The surface covered by the binder was largely apolar. It ran across the strands of a small domain, took in one short helix, and was bordered by loops carrying both charged and hydrophobic side chains. The target was the Phage-Barnase-EndoU-ColicinE5/D-RelE like nuclease 3 domain-containing protein from Lachnospiraceae, and the binder was a helical minibinder of 89 residues. Everything said here about structure or binding came from computation, and nothing was measured.

Target sequence: MRFIPSIISNPDYIGVNPNEPNASFELVKVLSENVQIGIKLDVKENYLYVATLHTITSGKLKYGIENGRLSKFDK

Starting binder sequence: SEEKYKKGVDELDEQFDSLIEKVEKSGDKKLAKEIKDLSKELIKFLRMPDAREEFAEFLKELIEVIKNSDMDEKLKQNILNIMIKYLKN

In the starting model, the binder's helix 1 lay near the target's Y47, V50 and L53. Helix 2 ran from the S32–E33 loop to I4, P5 and I7. Helix 3 set F55 and F58 against the target's I8 and neighbouring residues, with E54 and E61 paired to R2. Helix 4 covered I14, G15, V16, F25 and L41. This design was the first baseline, and each variant was compared with the best design up to that point.

## Variant 1: Q15Y + K85L

The changes fell in helix 1 (Q15Y) and helix 4 (K85L), and together they underperformed the baseline in silico. Q15 had hydrogen-bonded to the backbone of the target's A51; Y15 bonded to the backbone of L53 instead. L85 still packed against L41, as the lysine had. Elsewhere, the salt bridge from the binder's K4 to the target's D42 disappeared. Since both new side chains kept a contact, the interface offered no clear reason for the loss.

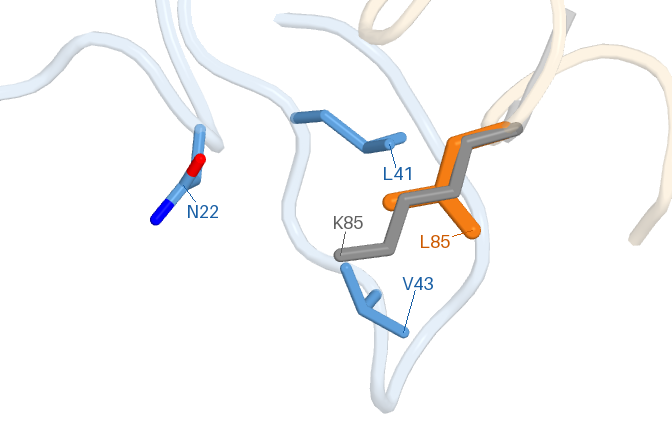
K85L beside the target's N22, L41 and V43, with the old side chain in gray, the new one in orange and the target residues in blue. The close-ups each come from a single predicted structure, whose polar contacts are dashed; the description keeps to bonds found in a majority of the models.

## Variant 2: E54K + I79V + K85Y

With one change in helix 3 and two in helix 4, this variant performed about level with the baseline in silico. E54 had formed a salt bridge with the target's R2, whereas K54 made only slight contact with I4. V79 kept I14 and reached F25, but gave up G15 and V16. Y85 held the contact with L41. A lysine cannot pair with an arginine, so the level result suggested that the bridge from position 54 was not indispensable, although the other two changes may have compensated.

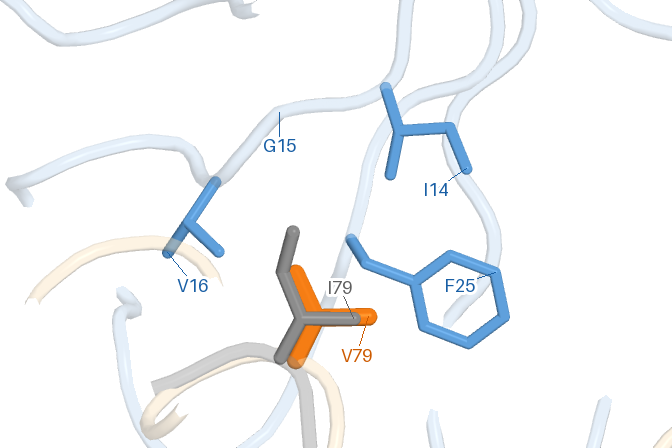
I79V beside the target's I14, G15, V16 and F25.

## Variant 3: L12W + L75Y + K85W

Three larger aromatic side chains entered helices 1 and 4, and the variant underperformed in silico. W12 touched I8, I39, Y49 and V50 of the target, where L12 had met only V50. W85 added V43 and N46 to L41. Y75, by contrast, lost G15, L70 and S71, keeping V16 and R69 and gaining G68. More contacts at two positions had therefore not brought a better prediction; the added bulk may have been hard to accommodate, though the three changes were not separated.

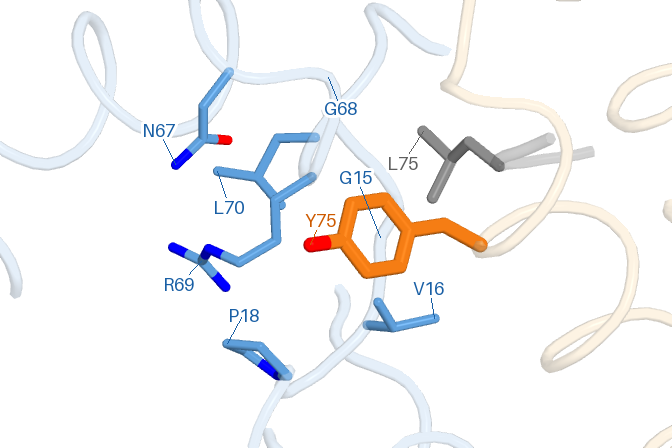
L75Y beside the target's G15, V16, P18, N67, G68, R69 and L70.

## Variant 4: L12G + L42S + Y86F

These changes, one each in helices 1, 2 and 4, underperformed the baseline in silico. G12 scarcely met V50, and S42 kept only a marginal contact with P5 after losing I8. F86 still packed on L41 and Y47 but no longer on N46 or L48. The likeliest reason was the loss of apolar side chain at positions 12 and 42, both of which faced hydrophobic target residues.

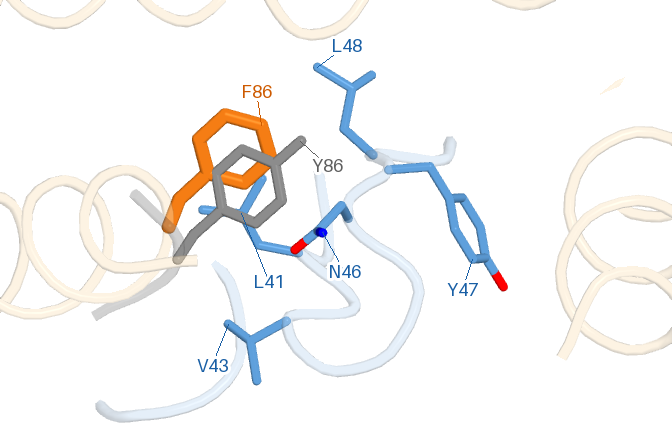
Y86F beside the target's L41, V43, N46, Y47 and L48.

## Variant 5: E34T + F58S

Helix 2 received E34T and helix 3 received F58S, and the pair underperformed by a wide margin in silico. E34 had packed on the target's L31 and hydrogen-bonded to S32, through both its backbone and its side chain. F58 had packed on I4, I8 and S9. The model no longer placed either new residue reliably, so its contacts could not be compared. Replacing a large aromatic with a small polar serine beside two isoleucines probably weakened the predicted packing, but E34T may have contributed as well.

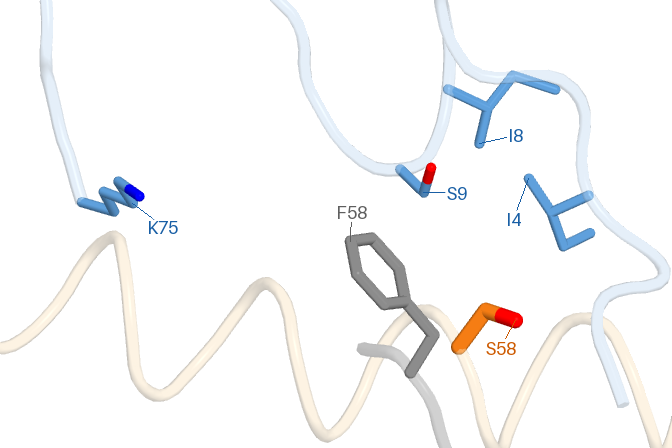
F58S beside the target's I4, I8, S9 and K75.

## Variant 6: Q15E + F45Q + E54Q

This combination across helices 1, 2 and 3 also fell far short of the baseline in silico. Before the changes, Q15 had bonded to the backbone of A51, F45 had packed on I4 and P5, and E54 had paired with R2. None of the three replacements was positioned with confidence. Polar glutamine was a poor match for the apolar patch that F45 had covered, which may explain part of the drop; the shares of the other two changes remained unknown.

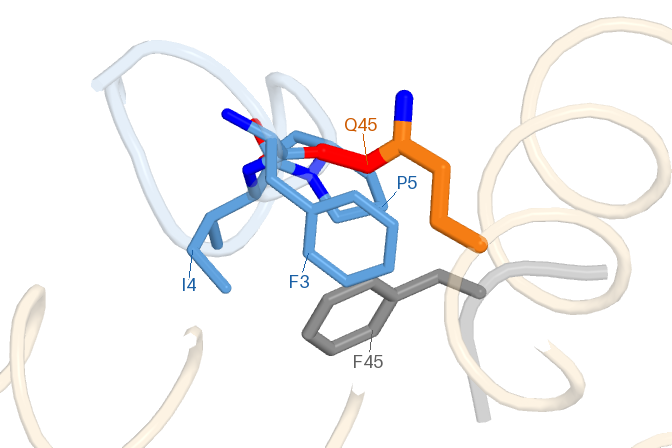
F45Q beside the target's F3, I4 and P5.

## Variant 7: E61Y + N78I

One change in helix 3 and one in helix 4 left the variant about equal to the baseline in silico. Y61 made no lasting contact with the target, so the salt bridge from E61 to R2 was gone, but the binder's D50 formed a new one with the same arginine. I78 packed on V16 and P21, which N78 had only grazed. The replacement charge pair and the added apolar contact may have offset the loss.

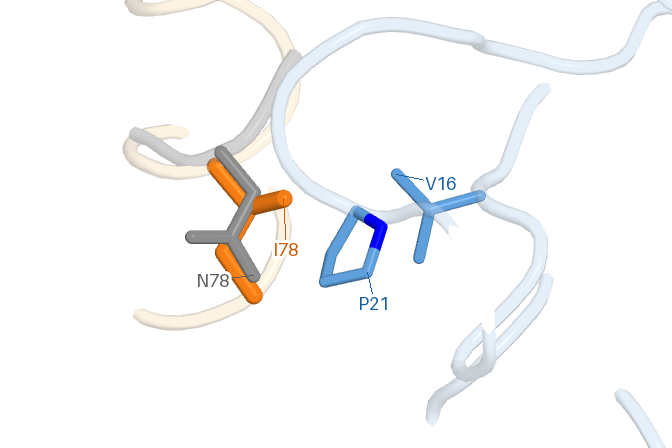
N78I beside the target's V16 and P21.

## Variant 8: E34L + I79Y

E34L in helix 2 and I79Y in helix 4 together underperformed severely in silico. E34 had bonded to S32, and I79 had packed on I14, G15 and V16. Neither new side chain had a dependable position in the model. Leucine cannot reproduce the hydrogen bonds of glutamate, which offers one plausible reason, but the larger tyrosine at position 79 could equally have been responsible.

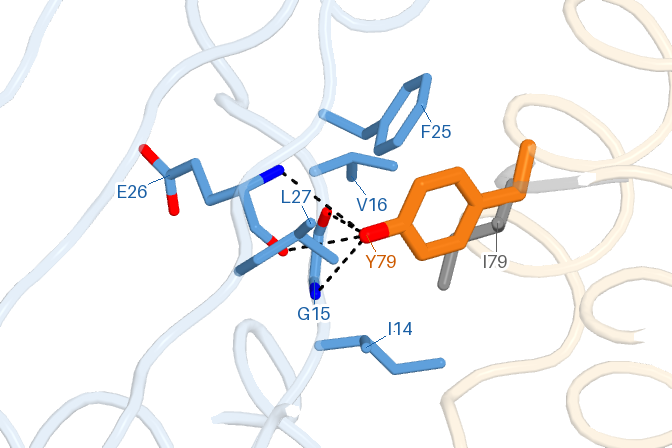
I79Y beside the target's I14, G15, V16, F25, E26 and L27.

## Variant 9: F45Y + F58M

The two phenylalanines facing the target's I4 region were both replaced, and the result matched the baseline in silico. Y45 kept I4 and P5 and added I8, while M58 kept I4, I8 and S9. The hydrogen bond from the binder's N89 to N46 was lost. Both replacements were large and could still cover apolar residues, which probably accounted for the tolerance.

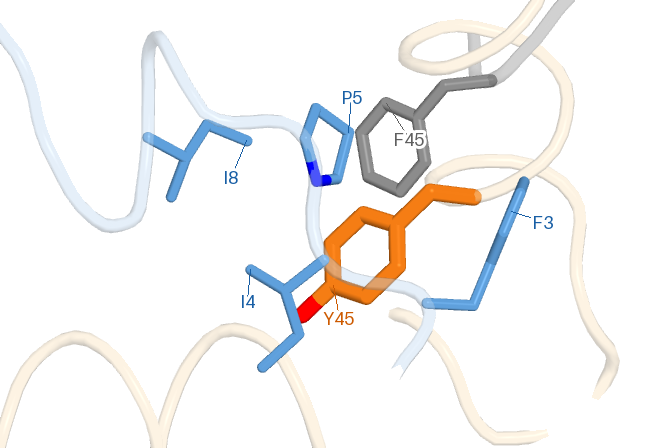
F45Y beside the target's F3, I4, P5 and I8.

## Variant 10: F45L + E61Q + V65T

With one change in helix 2 and two in helix 3, this variant underperformed in silico. L45 still packed on I4 and P5, and T65 still packed on F73 and K75. Q61 made no stable contact, ending the salt bridge with R2. That loss was not a sufficient explanation, because E61Y had also removed the bridge in a variant that held level. The contacts left the result largely unexplained.

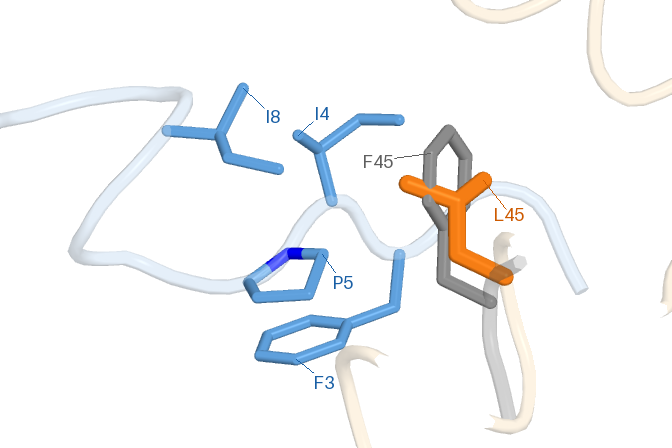
F45L beside the target's F3, I4, P5 and I8.

## Variant 11: F16Y + N78V

F16Y in helix 1 and N78V in helix 4 gave a variant roughly on par with the baseline in silico. Y16 kept L53 and added T52, while V78 packed on V16 and P21. The salt bridge from K4 to D42 vanished, as did L19's contact with T55 and I35's with V35. Retaining an aromatic ring at position 16 may have helped to preserve the local packing.

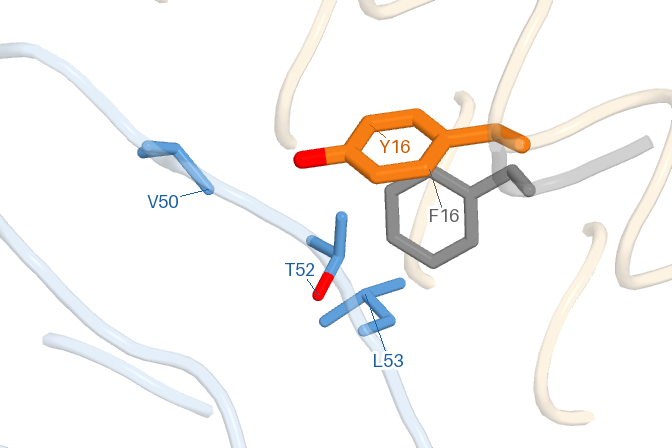
F16Y beside the target's V50, T52 and L53.

## Variant 12: Y5H + L59I

These changes in helices 1 and 3 produced no clear difference from the baseline in silico. H5 made only marginal contact with Y47, on which Y5 had packed. I59 remained against L48, as expected for an apolar side chain of similar size. The weakened contact at position 5 carried no visible penalty in this combination.

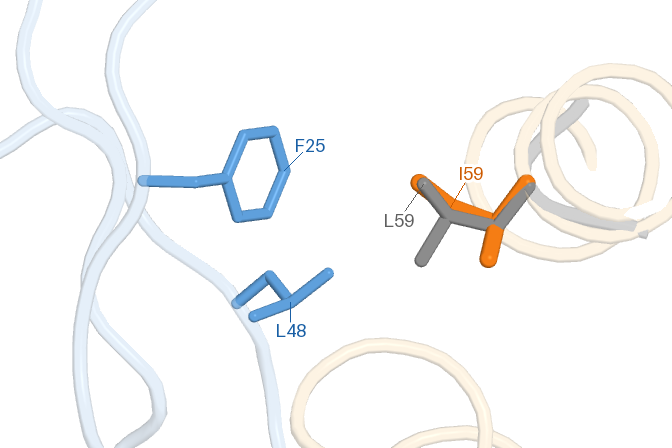
L59I beside the target's F25 and L48.

## Variant 13: F16L + L31F

F16L in helix 1 was joined by L31F at helix 2, and the variant outperformed the baseline in silico, becoming the new baseline. L16 still packed on L53. F31 kept S32 and E33 and extended to the target's own L31, V35 and T55. The larger aromatic side chain probably covered more of this apolar edge, but the pair was never separated, so F16L may have shared in the gain.

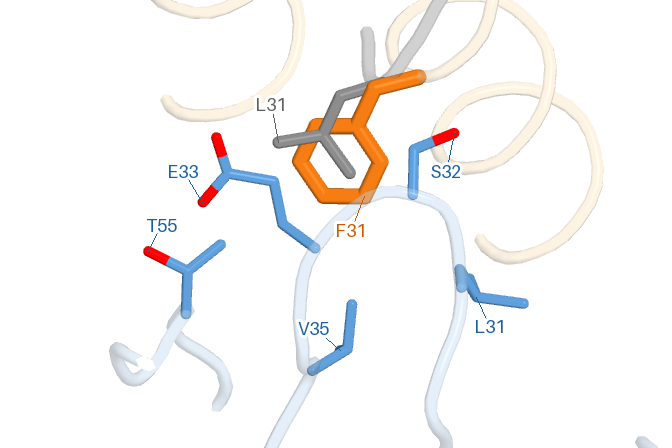
L31F beside the target's L31, S32, E33, V35 and T55.

## Variant 14: F31H + K85E

Built on the new baseline, this variant changed helix 2 again along with helix 4, and it underperformed in silico. H31 kept S32 and E33 and gained a hydrogen bond to E33, but lost L31, V35 and T55. E85 still packed on L41. The smaller, more polar histidine probably suited the apolar part of this site less well than phenylalanine, although K85E could also have contributed.

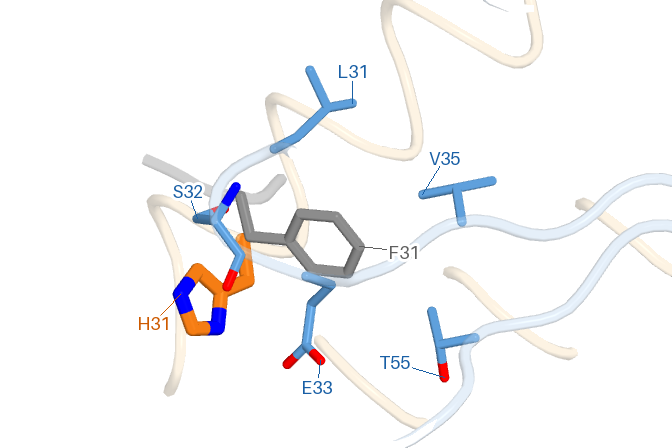
F31H beside the target's L31, S32, E33, V35 and T55.

## Variant 15: L38F + E41D + I66V

Two changes in helix 2 and one in helix 3 outperformed the baseline in silico, and this variant was carried forward as the next baseline. F38 kept I7 and added V35 and L53. D41 held F3 but lost P5, and V66 stayed at the margin of I14 and F73, as I66 had. The wider apolar coverage by F38 was the most visible change and a plausible reason, but the three changes were not tested apart.

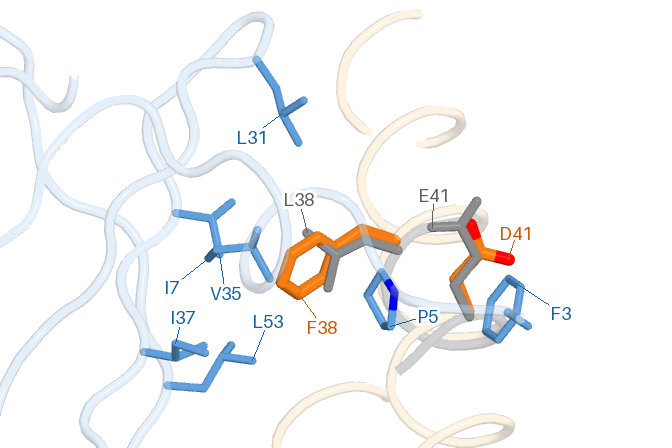
L38F and E41D beside the target's F3, P5, I7, L31, V35, I37 and L53.

## Variant 16: F45I + E57L

The last pair, in helices 2 and 3, underperformed heavily against the baseline in silico. I45 kept F3 and P5 and touched M1, but lost I4 and I8. Position 57 had no stable target contact before or after its change. Losing the broad aromatic side chain at position 45 may have reduced the predicted packing, though a contribution from E57L could not be excluded.

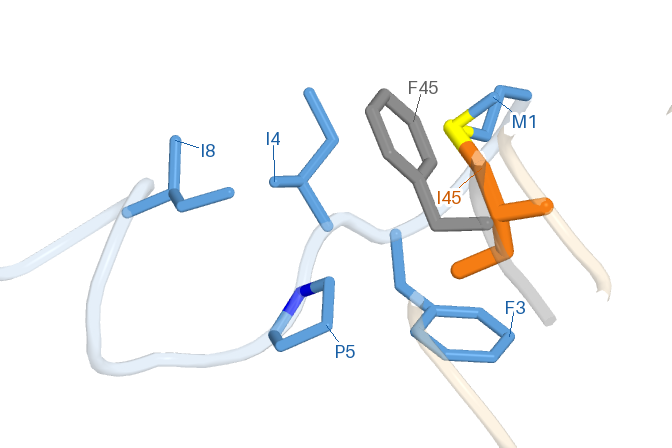
F45I beside the target's M1, F3, I4, P5 and I8.

## The final design

Variant 15 remained the best design. It combined F16L, L31F, L38F, E41D and I66V, and it far outperformed the starting design in silico.

Final binder sequence: SEEKYKKGVDELDEQLDSLIEKVEKSGDKKFAKEIKDFSKDLIKFLRMPDAREEFAEFLKELIEVVKNSDMDEKLKQNILNIMIKYLKN

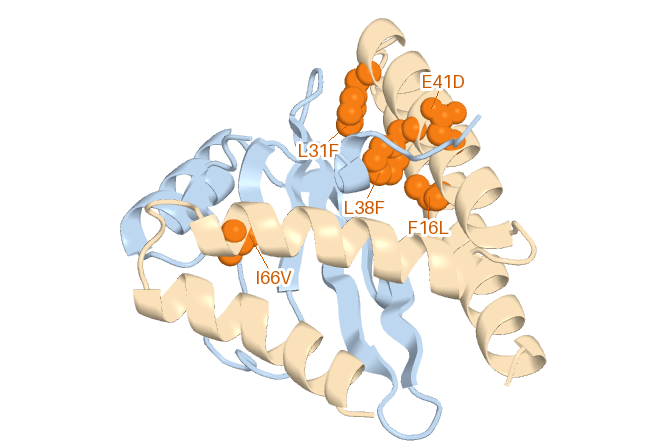
The whole final complex, with the target in pale blue, the binder in pale orange and the side chains that differ from the start as orange spheres.

## What this target asks of a binder

The predictions favored broad hydrophobic side chains along helix 2. Phenylalanine at position 31 faced the target's L31, V35 and T55, and phenylalanine at position 38 faced I7, V35 and L53. Both arrived with other changes, so their individual value remained an inference. At position 45, near I4, P5 and I8, phenylalanine or tyrosine looked safest: the variants with glutamine, leucine or isoleucine there all underperformed. Position 58 accepted methionine in a level variant, while serine appeared in one that fell far behind.

Polar contacts mattered less uniformly. Glutamate at position 34, bonded to S32, was best retained, since both variants that replaced it did very poorly, each with a second change. Acidic residues at 54 and 61 suited R2, yet each could be replaced in a variant that held level.

Positions 16, 59 and 78 tolerated the apolar or aromatic replacements tried. The predictions advised against small or polar residues where the binder met the target's isoleucines, and against assuming that added bulk or extra contacts would improve a design.